The target is a thioredoxin from Halobacteria, a member of a family of small proteins known for thiol-disulfide exchange. Its sequence is: MKIEVIGPGCARCKKTAQNVNKALETLDGEVEATVEKVEAQMEIIDRGVMHTPAVAVDGDVAVEGEIPDVDQLVDLFETA

The starting design is a helical minibinder of 79 residues: PSNFDLVKRAIEKYIKRKAKDHPELAEEIAREAMREFEREMAQQQQDDDDDDDDDAAQFERMKRRASQITERLIRERLG

The two are predicted to dock like this:
């Protein structure tokens, strides 16, 4: 499972990445996942994201334009 | 590519993602959105002679305008 935190590295994007890490800690290895940050403008554009922060799972943008809570991310990663 | 070109690309990629279940409609919405954005930017260029902002500020203003156009068209065409 590939998780992408999409955004230019602002405070909201950093909080989103923190919440992603907390969700993976909560799952405690139940899912095999890698986390990548997508911060380059052209990469953000090419993923079809206009509102950051965003979170994508296996190339599918699941959250856009808001900071997802940890519980929301746990549900997302368990059902991906 | 210019900030104008980058924003047009962002419009196209966003709309094609949001309307991926309707690929022909997505093409129509993307073309309409880019055309409206081009017209609006041409009008603003006439009105903004005292612009001393850097590229990043310009990009964010253009993106904000593009977002308004795309969200309206998506709402009208996709409900």
């Amino acid at each position: 499972m590939k998780i992408e935190v999409i955004g230019p590295g602002c405070a909201r994007c950093k909080k989103t990445a923190q919440n992603v890490n907390k969700a993976l800690e909560t799952l405690d290895g139940e899912v095999e996942a890698t986390v990548e940050k997508v911060e380059a403008q052209m990469e953000i554009i090419d993923r079809g994201v206009m509102h950051t922060p965003a979170v994508a799972v296996d190339g599918d943008v699941a959250v856009e334009g808001e900071i997802p809570d940890v519980d929301q991310l746990v549900d997302l990663f368990e059902t991906a | 590519p210019s900030n104008f070109d980058l924003v047009k690309r962002a419009i196209e990629k966003y709309i094609k993602r949001k309307a991926k279940d309707h690929p022909e409609l997505a093409e129509e919405i993307a073309r309409e959105a880019m055309r409206e954005f081009e017209r609006e930017m041409a009008q603003q260029q006439q009105d903004d002679d005292d612009d001393d902002d850097d590229d990043a500020a310009q990009f964010e203003r253009m993106k904000r305008r593009a977002s308004q156009i795309t969200e309206r068209l998506i709402r009208e065409r996709l409900g």

The site on the target runs from a helix bearing Q41, M42, I45 and D46 through a loop, G48 to H51, to the strand residues V61 and E64. The binder faces it with its first and third helices. All structures and binding effects here are model predictions, and experiments might show otherwise.

The first step compares the binder mutation A56→E with the start, and predicted binding is about equivalent. Neither side chain at this third-helix position makes steady contact with the target. The start remains the working design, which changes only when a step improves on it.

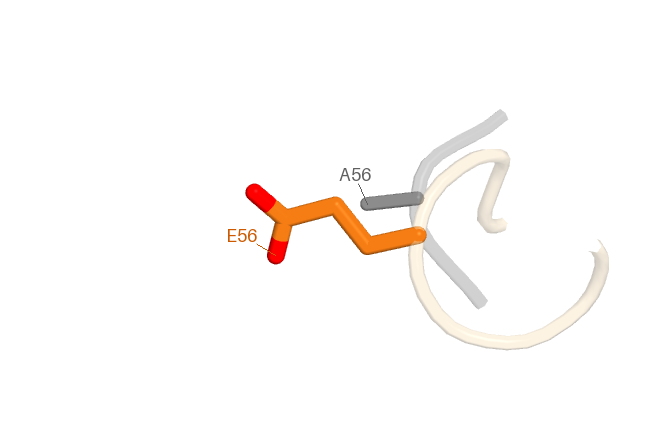
A56→E, with no target residue near enough to draw; close-ups show old side chains in gray, new ones in orange and target residues in blue. The close-ups each come from a single predicted structure, whose polar contacts are dashed; a bond that most other predictions lack is treated as absent in the text.

Swap in R17→Y and the binder ends up far weaker in the prediction. From the first helix, arginine hydrogen-bonds to the backbone of target G48, lies against target G48 and V61, and forms a salt bridge with target E64. Tyrosine lacks its positive charge and flexibility, which may be why the variant cannot be placed reliably.

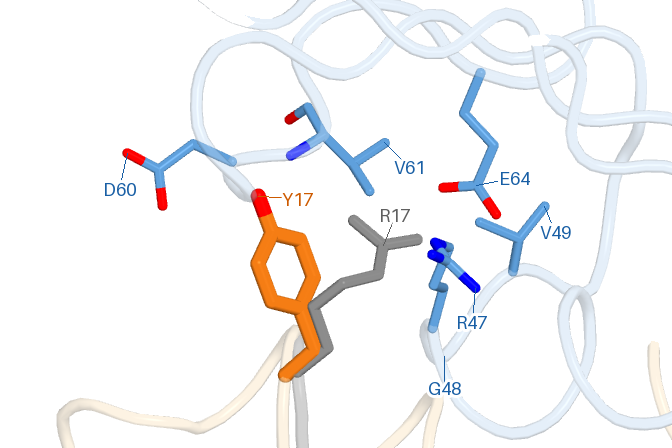
R17→Y, laid onto the earlier pose beside target G48, V61 and E64.

The binder bearing R9→P, K13→R, Y14→S and K63→L is expected to stick far worse than the working design, and its position is uncertain. Binder R9 had paired with target D46, while binder Y14 covered target G48, M50 and H51. Proline may distort the helix and serine cannot fill a ring's space, but their effects are not separated.

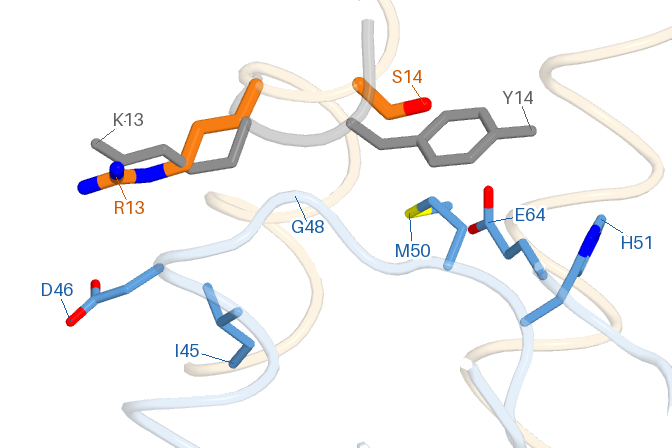
Y14→S and K13→R near target I45, D46, M50 and H51.

When R9→F, I11→R, R17→H and F59→I are modeled, the complex is greatly destabilized. No dependable arrangement emerges. The variant gives up the arginines that paired with target D46 and E64, along with the ring against target Q41, and any of these losses could contribute.

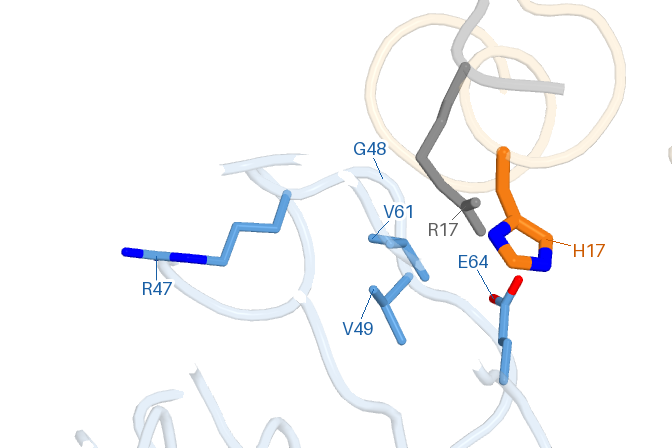
R17→H, superimposed on the earlier pose near target G48, V61 and E64.

Against the working design, L6→Y, R9→Y, A10→W and K20→H give far weaker predicted binding. Binder W10 reaches beyond target I45 to V49 and M50, hydrogen-bonding to the V49 backbone. However, binder positions 6 and 13 lose their packing against target I45, and position 9 trades its salt bridge with target D46 for a hydrogen bond. The bulky rings may disturb the fit even as they add contacts.

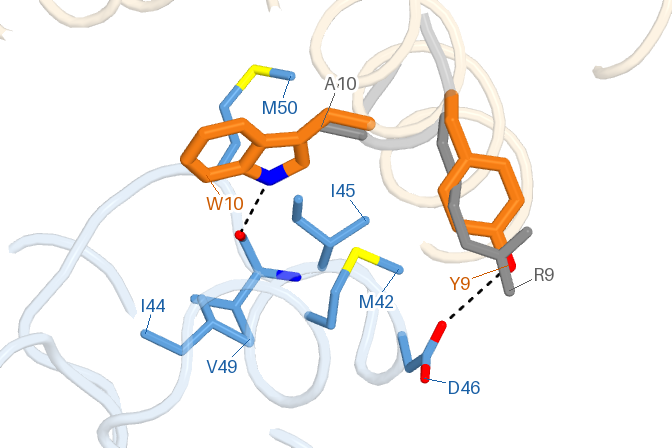
R9→Y and A10→W beside target M42, I45, D46, V49 and M50.

Swap in T70→A and the binder is predicted to bind much like the working design. This third-helix threonine only grazes target M50, and alanine has no lasting contact. Elsewhere, binder A10 meets target M50 and binder K20 pairs with target D60, without evident benefit, so the mutation is not kept.

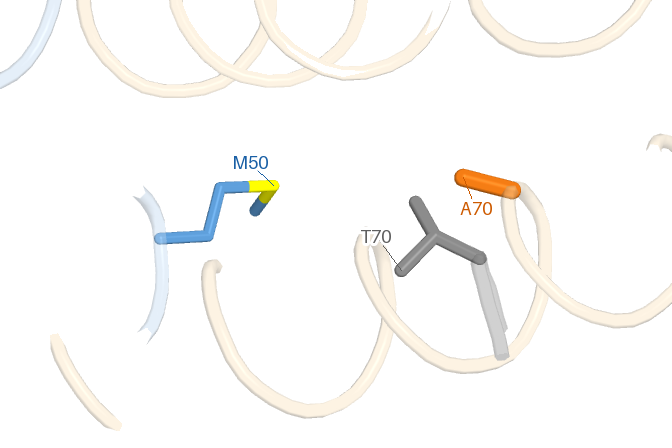
T70→A beside target M50.

The binder bearing L6→R, I11→S, R17→K and A66→E is computed to stick far worse. It finds no well-defined placement. Binder L6 had rested on target M42 and I45, with binder I11 and A66 at the edge of target M50. Polar replacements may suit these nonpolar partners poorly, though the change at position 17 could be enough.

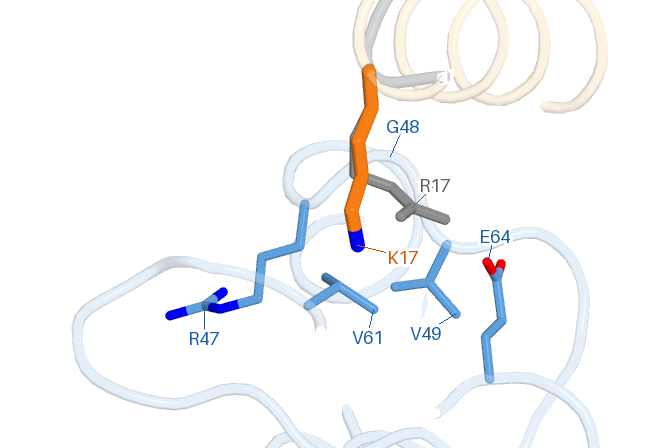
R17→K, laid onto the earlier pose near target G48, V61 and E64.

When R17→K is modeled alone, the complex is greatly destabilized, again with no reliable placement. Lysine keeps the positive charge, so charge alone seems insufficient. Arginine's longer reach and flat guanidinium group probably let it engage the target's G48 backbone and E64 together.

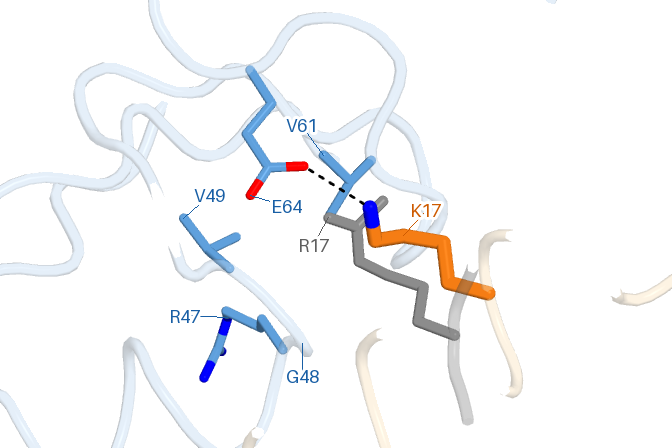
R17→K with target R47, G48, V49, V61 and E64.

Against the working design, D47→E, A56→E, S67→G and E71→D give stronger predicted binding. In the third helix, position 67 gives up its hydrogen bond to target H51 and the shorter D71 makes one, as does Y14 from the first helix. Binder E56 brushes target Q41, and binder E47 has no steady contact. The rearrangement around the histidine is a plausible cause, although no mutation earns the credit alone. All four enter the working design.

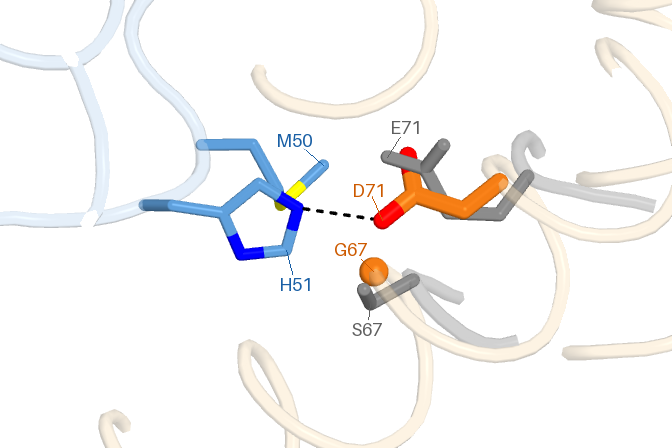
S67→G and E71→D beside target M50 and H51.

Swap in R17→D and the binder ends up far weaker in the model. Aspartate keeps none of arginine's contacts, and binder Y14 also loses its packing against target G48. A short acidic side chain is probably repelled by target E64.

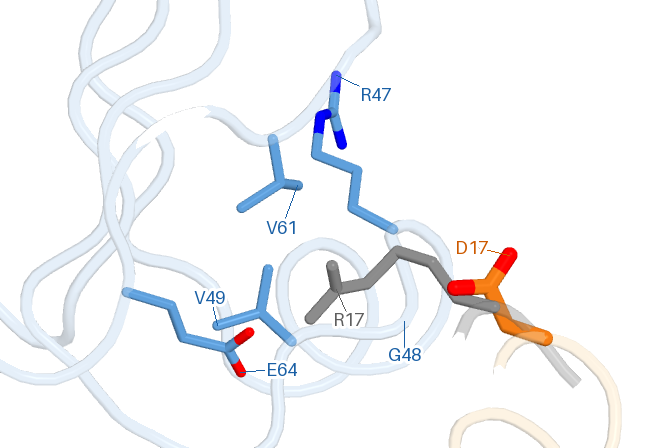
R17→D near target G48, V61 and E64.

The binder bearing I11→M, R17→E, F59→E and D71→L is expected to stick far worse, and no trustworthy complex results. Position 17 reverses its charge opposite target E64, an acid replaces the ring lying against target Q41 and I45, and leucine's side chain cannot hydrogen-bond to target H51. Each is a possible cost.

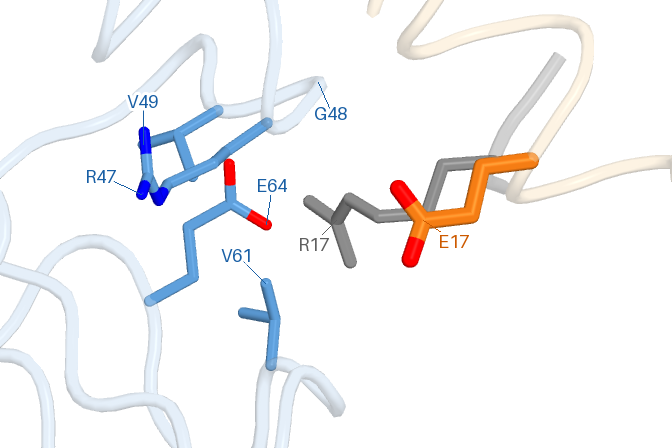
R17→E, superimposed on the earlier pose beside target G48, V61 and E64.

When I15→V is modeled, the complex is stabilized. Neither residue at this first-helix position touches the target steadily, so the contacts do not explain the gain. The valine is carried forward.

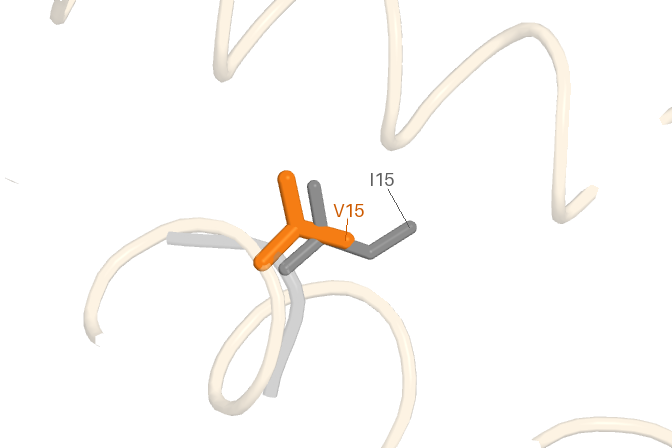
I15→V, with no target residue close enough to show.

Against this working design, R17→Q is predicted to be far weaker. Glutamine only skims target G48 and V61, losing both the backbone hydrogen bond and the salt bridge. Binder K63 also loses a hydrogen bond it has by now formed with the backbone of target V49. A neutral hydrogen-bond donor apparently cannot stand in for arginine.

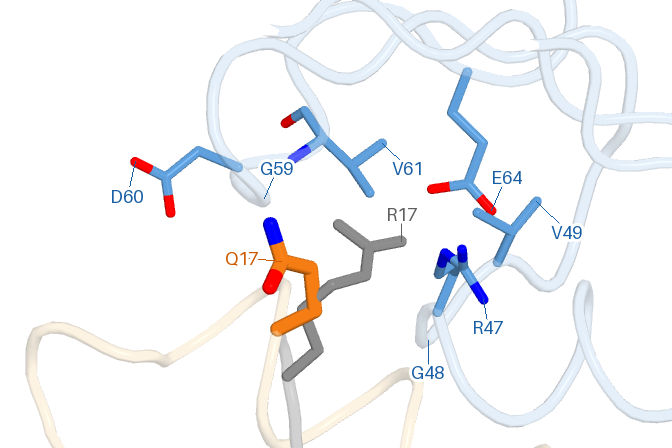
R17→Q near target G48, V49, V61 and E64.

Swap in K13→T and computed binding stays about the same. Threonine preserves lysine's packing against target I45 and adds a hydrogen bond to that residue's backbone. The extra bond brings no clear advantage, and lysine stays.

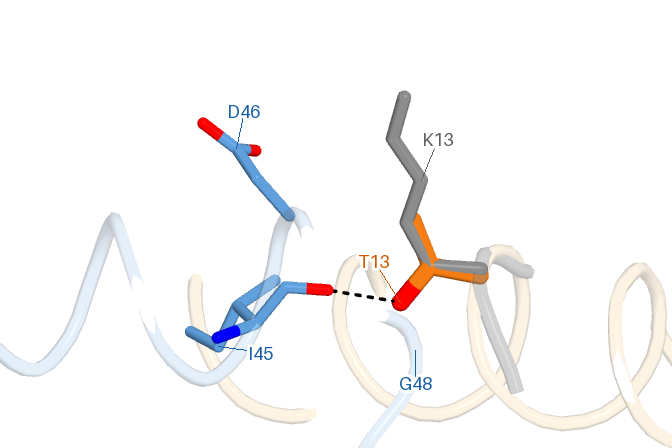
K13→T beside target I45, D46 and G48.

The binder bearing K8→L, R9→L, K18→L and D53→E is predicted to stick better than the working design. Only position 9 has steady target contacts. Its arginine no longer pairs with target D46 at this stage, and leucine keeps the packing against target M42 and I45, perhaps suiting that nonpolar patch better. Meanwhile binder K13 gains a salt bridge with target D46, and binder R17 regains packing against target G48. The contributions cannot be separated, and all four mutations are kept.

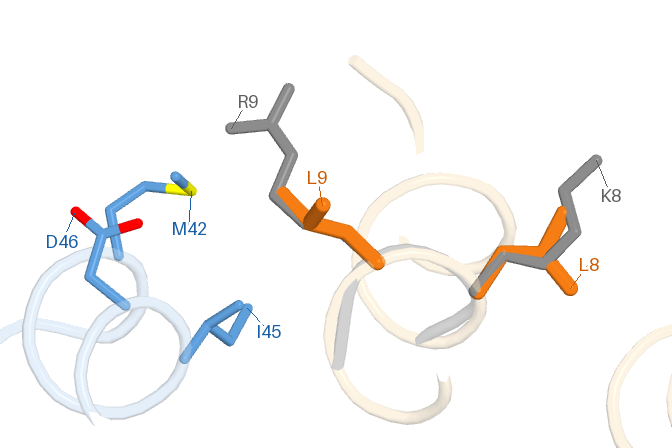
R9→L and K8→L with target M42, I45 and D46.

When K13→M, Y14→Q, F59→L and K63→R are modeled, the complex is greatly destabilized and its geometry is uncertain. Methionine cannot form the salt bridge with target D46, and glutamine lacks the ring that covered the target loop. The other mutations alter the partners of target Q41, V49 and M50, so the cause may be shared.

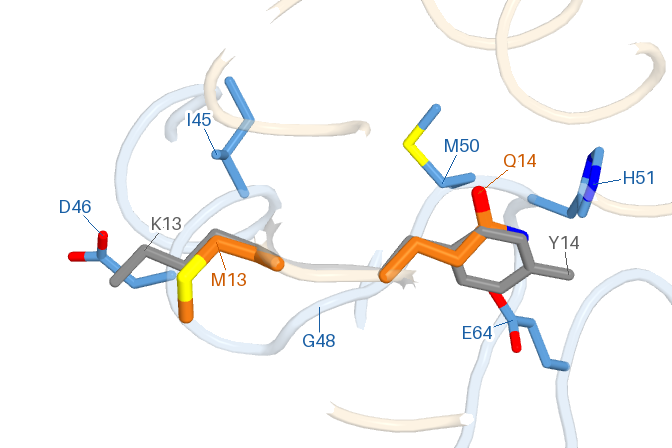
Y14→Q and K13→M near target I45, D46, M50 and H51.

The best design overall carries K8→L, R9→L, I15→V, K18→L, D47→E, D53→E, A56→E, S67→G and E71→D. It is predicted to bind far better than the start, with a confidently modeled interface. Its sequence is: PSNFDLVLLAIEKYVKRLAKDHPELAEEIAREAMREFEREMAQQQQEDDDDDEDDEAQFERMKRRAGQITDRLIRERLG

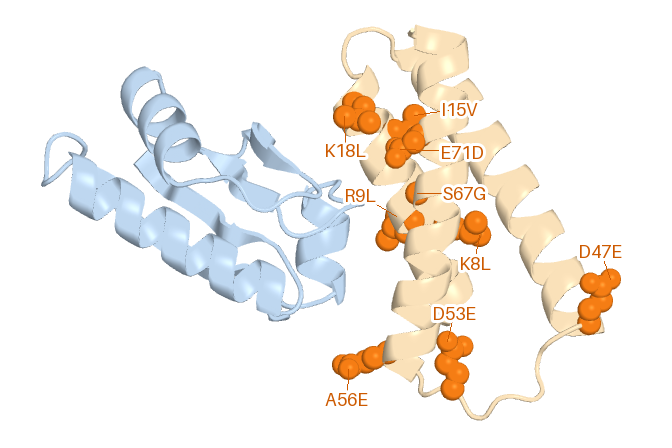
The final complex, with the target pale blue, the binder pale orange and side chains that differ from the start as orange spheres.

For this target, the predictions most clearly favor arginine at binder position 17, spanning the target's G48 backbone, V61 and E64. Tyrosine, lysine, aspartate and glutamine each carry a large predicted cost there. The favored design also sets nonpolar L6, L9 and A10 against the target's M42 and I45 patch, with binder K13 reaching target I45 and D46, although threonine serves about as well in an earlier design.

At the target loop, binder Y14 supplies an aromatic ring and joins the short, acidic D71 in hydrogen-bonding to target H51. Binder K63 meets target V49 and M50, and binder F59 rests against target Q41. These preferences are less certain because they come from grouped mutations. With the same caution, the predictions argue against proline in the first helix, several bulky rings around target I45, and smaller polar residues in place of binder Y14.